Student: The site on cytoplasmic dynein light chain 1 combines a strand edge offering backbone hydrogen bonds, an oily, aromatic surface and several charged side chains. How can one minibinder suit all three?

Here is the target: MVDRKAVIKNADMSDDMQQDAIDCATQALEKYNIEKDIAAYIKKEFDKKYNPTWHCIVGRNFGSYVTHETKHFIYFYLGQVAILLFKSG

Here is the 74-residue starting binder: PRLAARALGIPLFHLSVIVGDHAFELELAPEEFDQLMRAVRRAMRMRSDAAAERLLVETIREIEREQEEEERAQ

Tutor: We can compare each binder mutant with the baseline, the best design so far. All structures and binding effects here are predicted, not measured.

Student: What do V19->H, A23->S and D49->H do together?

Tutor: Predicted binding is reduced. Originally, V19 rests on target H55, A23 meets target K36, and D49 grazes the target near T53. The mutant cannot be placed reliably, so the responsible mutation is unclear.

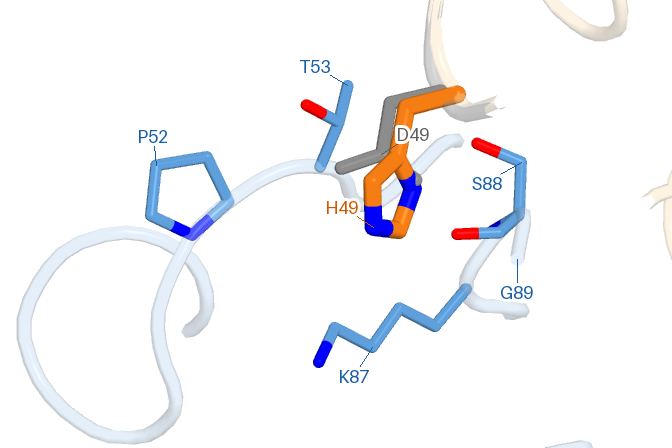
D49->H near target T53, S88 and G89, with the old side chain gray, the new orange and target residues blue. Only one of the repeated predictions is pictured each time, with dashes for its possible hydrogen bonds; the text follows the consensus of the predictions, so the two can differ.

Student: And H14->E, in the first strand?

Tutor: It is superior by the score and becomes the baseline. Both side chains only brush target E35, V58, G59 and R60. Glutamate might complement the arginine's charge, but the contacts show no clear cause.

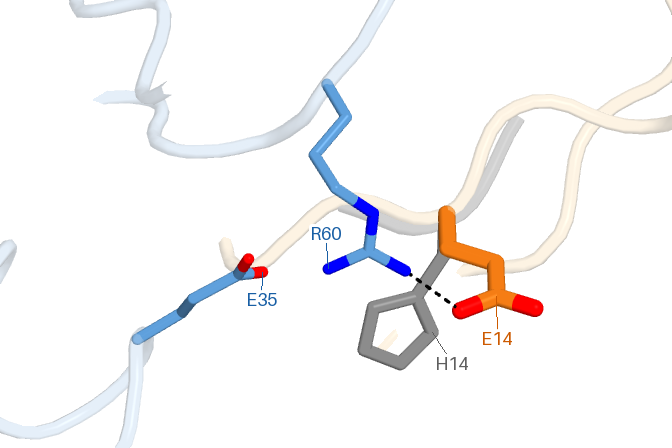
H14->E beside target E35 and R60.

Student: What about F13->Y, A51->E and E66->R?

Tutor: The trio is predicted to be advantageous and is carried forward. In the first strand, F13 lies against target N61, F62 and Y65, whereas tyrosine keeps only F62. Binder positions 51 and 66, in the third helix, make no lasting contact, leaving the gain unexplained.

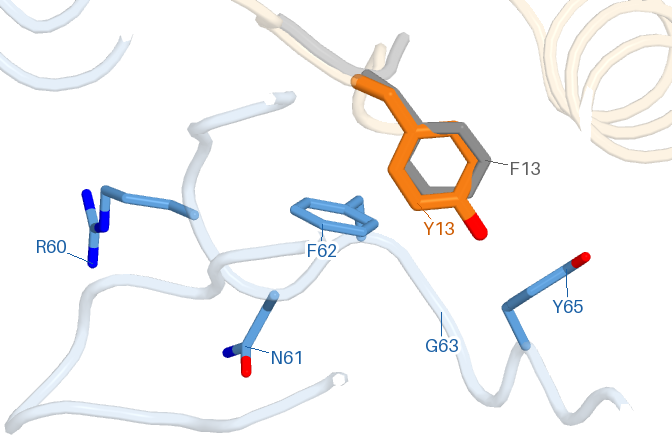
F13->Y near target N61, F62 and Y65.

Student: How does F33->V fare in the second helix?

Tutor: Predicted binding is improved, so valine joins the baseline. The position trades target F62 for Y65. Binder Y13 and D34 also gain contact with that tyrosine, and binder R41 with target E69. The smaller side chain may let the helix settle differently.

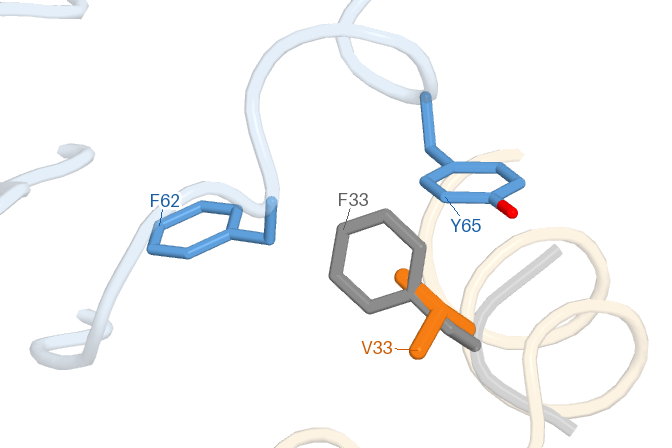
F33->V with target F62 and Y65.

Student: Suppose we combine I18->L, E25->G and M37->Q.

Tutor: That mutant is far inferior by the score, with no dependable pose. In the baseline, I18 nestles against target A39, A40 and K43, E25 against target K36, and M37 against target Y65 and L84. Disturbing any of these patches could be responsible.

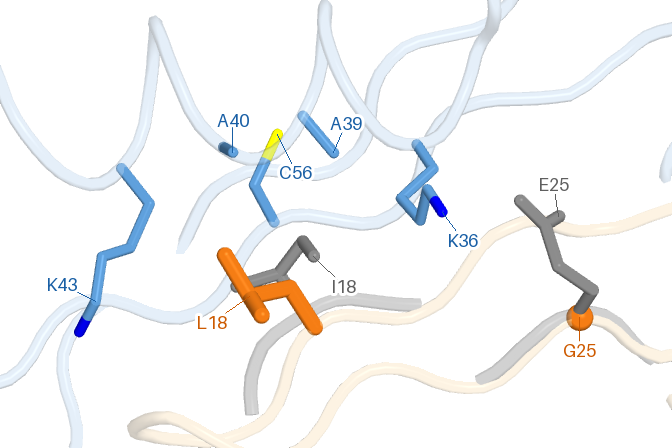
I18->L and E25->G near target K36, A39, A40 and K43.

Student: What happens with Y13->W?

Tutor: It is predicted to destabilize the complex greatly. Tryptophan retains tyrosine's contacts with target N61, F62 and Y65 and adds a hydrogen bond to the N61 backbone, but binder R45 loses its salt bridge to target E69. Perhaps fitting the larger ring strains the interface elsewhere.

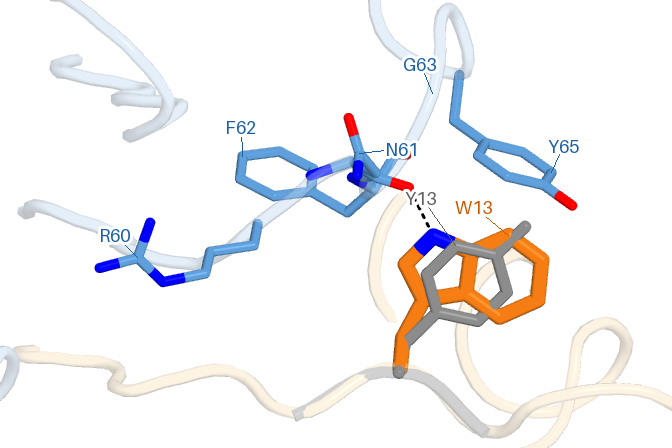
Y13->W beside target N61, F62 and Y65.

Student: And M44->I, in the second helix?

Tutor: It is predicted to be tolerated, and the baseline stays. Isoleucine gives up target E69 but still covers F73 and F86, suggesting that the hydrophobic contact matters more.

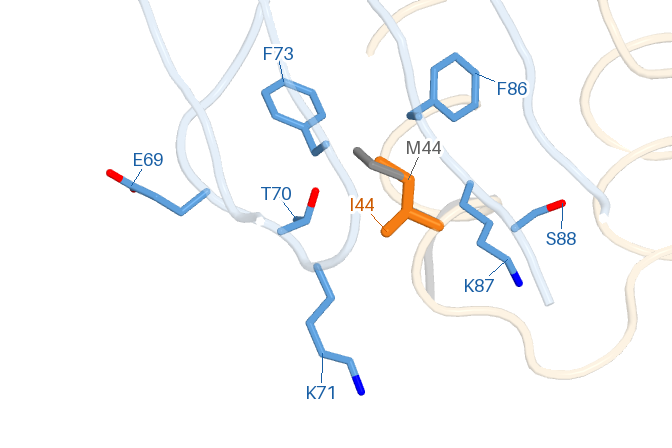
M44->I near target E69, F73 and F86.

Student: What of S16->I, I18->F and M37->Q?

Tutor: Predicted binding is sharply reduced, and no trustworthy pose emerges. Baseline S16 and I18 pair their backbones with target V58 and C56. Bulkier side chains could obstruct that pairing, or polar glutamine could suit target Y65 and L84 poorly. The effects cannot be separated.

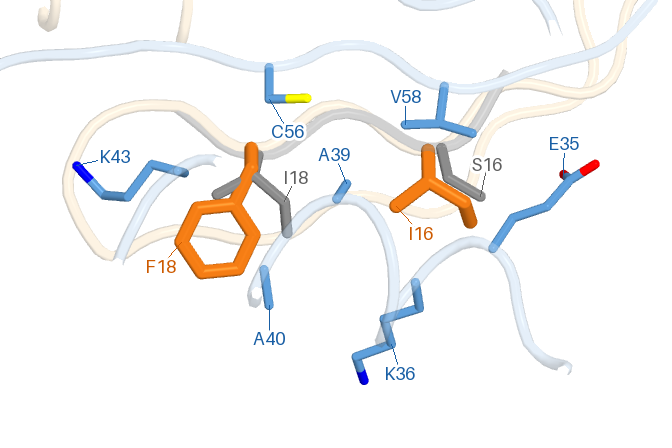
S16->I and I18->F near target K36, A40, C56 and V58.

Student: How about I18->V, G20->D and M46->N?

Tutor: Predicted binding is essentially unchanged, and none is kept. Valine preserves isoleucine's contacts, and the backbones of binder loop positions 20 and 46 still bond to target H55 and G89, respectively. The aspartate meets target T53 and forms a salt bridge with K43, possibly offset by repulsion from target D47.

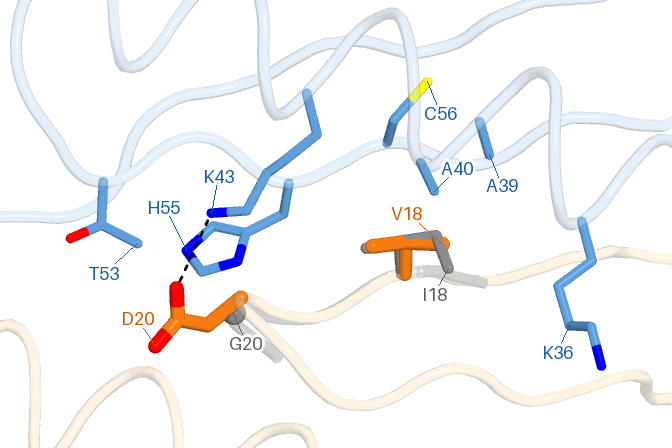
I18->V and G20->D near target K43, T53, H55 and C56.

Student: What does L15->F do in the first strand?

Tutor: It is predicted to be severely damaging. Leucine fits against target I57 and F62, while the mutant has no credible placement. There is probably too little room for a rigid ring, hydrophobic though it is.

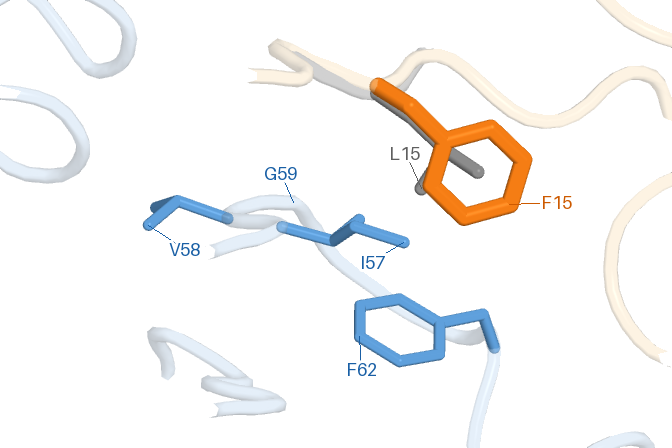
L15->F with target I57 and F62.

Student: And E25->D, D34->Y and R45->L?

Tutor: They are about level by the score, so the baseline stands. D25 adds a salt bridge to the existing contact with target K36, and Y34 stays on target Y65. L45 touches target T70, giving up arginine's bridge to E69. Binder Y13 and V33 lose target Y65, while binder M37 and M44 gain neighbors. These changes may cancel.

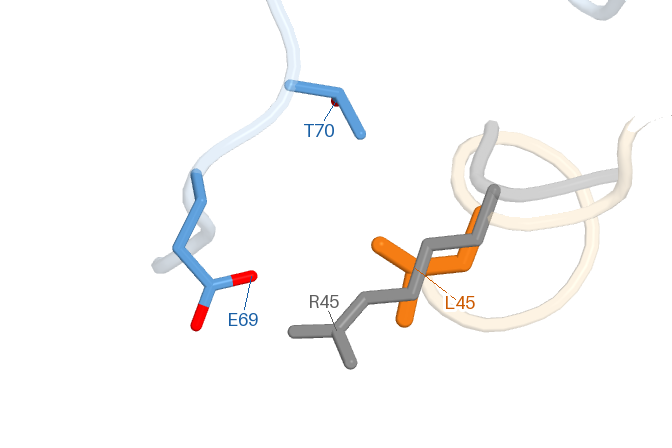
R45->L near target E69 and T70.

Student: What follows from V19->N, L36->W and M44->S?

Tutor: Together they are predicted to destabilize the complex strongly, leaving its pose uncertain. Baseline V19 and L36 only skim target H55 and I57, whereas M44 covers target F73 and F86. Serine could leave those rings bare, though the other mutations may disturb the binder's fold.

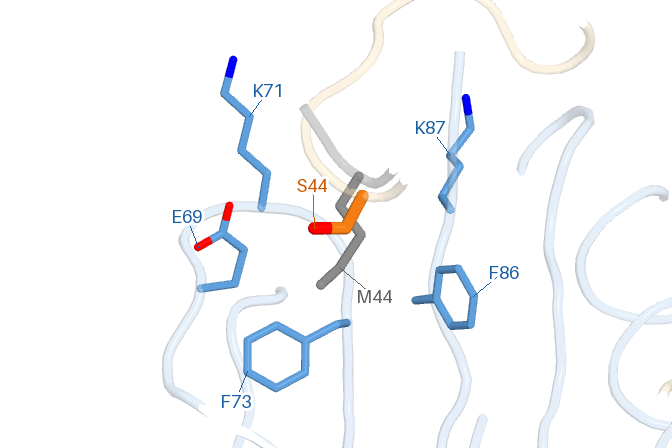
M44->S, laid onto the earlier design's pose, near target E69, F73 and F86.

Student: What about M46->L alone?

Tutor: The swap is predicted to be tolerated but is not retained. Either loop residue bonds to target G89 through its backbone, which plausibly makes the side chain secondary.

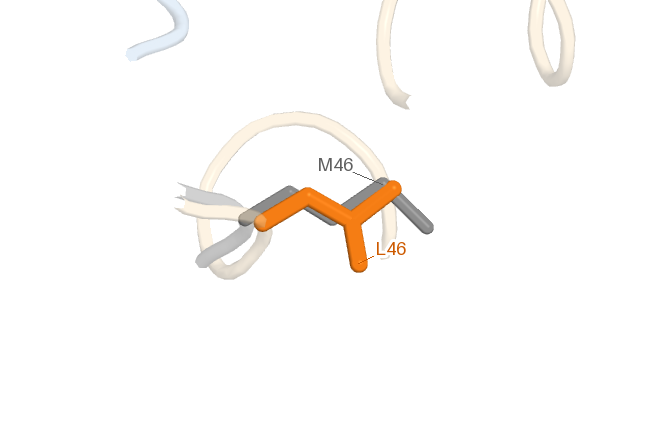
M46->L, with no target residue close enough to draw.

Student: And G20->E?

Tutor: Predicted binding is greatly reduced. The backbone hydrogen bond to target H55 disappears, the binder shifts, and glutamate finds no stable partner. Aspartate keeps that bond in the earlier combination, so the trouble may be glutamate's extra length, or the absence of the accompanying mutations.

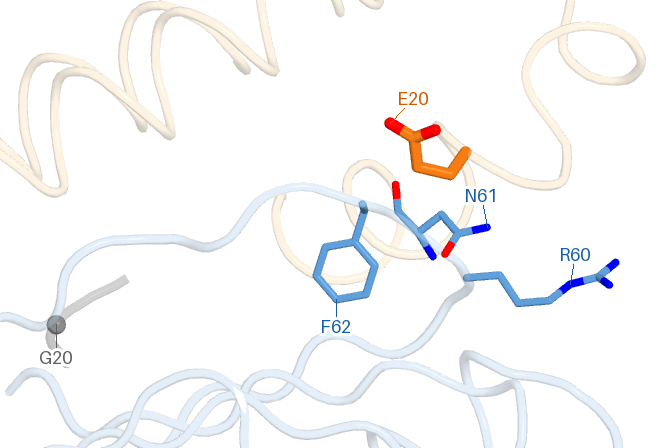
G20->E, with the old binder laid onto the new pose, near target R60, N61 and F62.

Student: How does L12->P compare?

Tutor: It roughly ties by the score, and leucine stays. Neither residue engages the target consistently, and this loop apparently accommodates proline's restricted backbone.

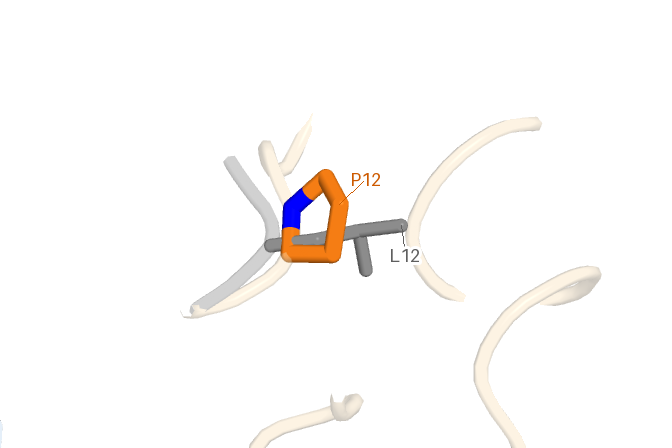
L12->P, with no target residue near enough to show.

Student: What about L56->Q, in the third helix?

Tutor: It is predicted to be highly damaging. Leucine spans target H55 and F86, but glutamine keeps only F86. A polar amide is probably costly to shield from water here.

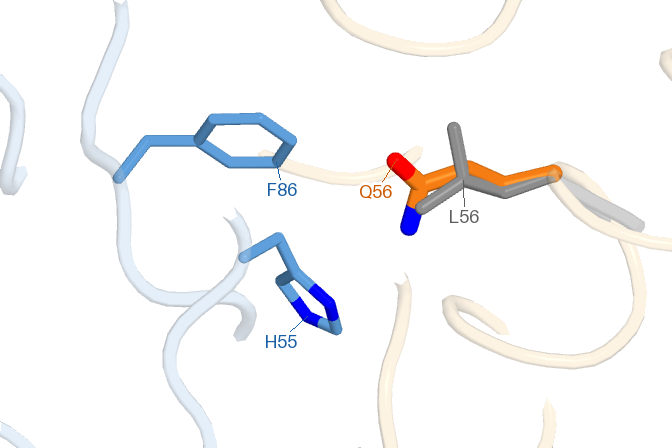
L56->Q beside target H55 and F86.

Student: And M37->Y, in the second helix?

Tutor: By the score, it is far inferior. Tyrosine keeps methionine's contacts with target Y65 and L84 and adds F62 and V66, so lost contact is no explanation. A flexible chain may simply fit better than a broad ring.

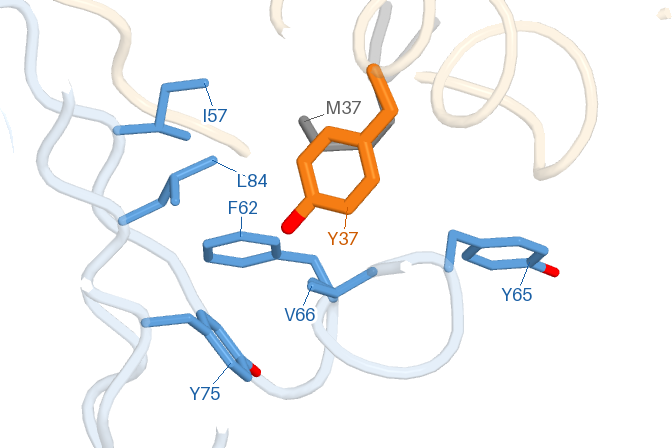
M37->Y among target F62, Y65, V66 and L84.

Student: Which design comes out best overall?

Tutor: The one carrying F13->Y, H14->E, F33->V, A51->E and E66->R. It is far superior to the start by the score, although its predicted interface is only moderately confident.

Its sequence is: PRLAARALGIPLYELSVIVGDHAFELELAPEEVDQLMRAVRRAMRMRSDAEAERLLVETIREIERRQEEEERAQ

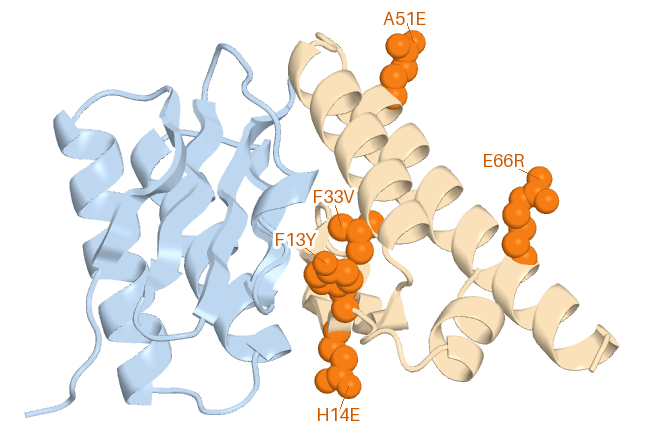
The final complex, with the target pale blue, the binder pale orange and side chains that differ from the start as orange spheres.

Student: So what does this target want from a binder?

Tutor: The predictions favor a strand whose positions 16 and 18 pair with the backbones of target V58 and C56, supported by loop backbone bonds to target H55 and G89. Along that strand they favor tyrosine over tryptophan at 13, glutamate at 14, leucine at 15, and isoleucine or perhaps valine at 18.

From the binder's helices, they favor nonaromatic, hydrophobic side chains against the target's rings: V33 and M37 on target Y65, and V40, L56 and methionine or isoleucine at 44 on target F86. Mutants with new salt bridges show no net predicted gain. The single changes to avoid are larger rings at binder position 13, aromatic residues at 15 or 37, glutamate at 20 and glutamine at 56.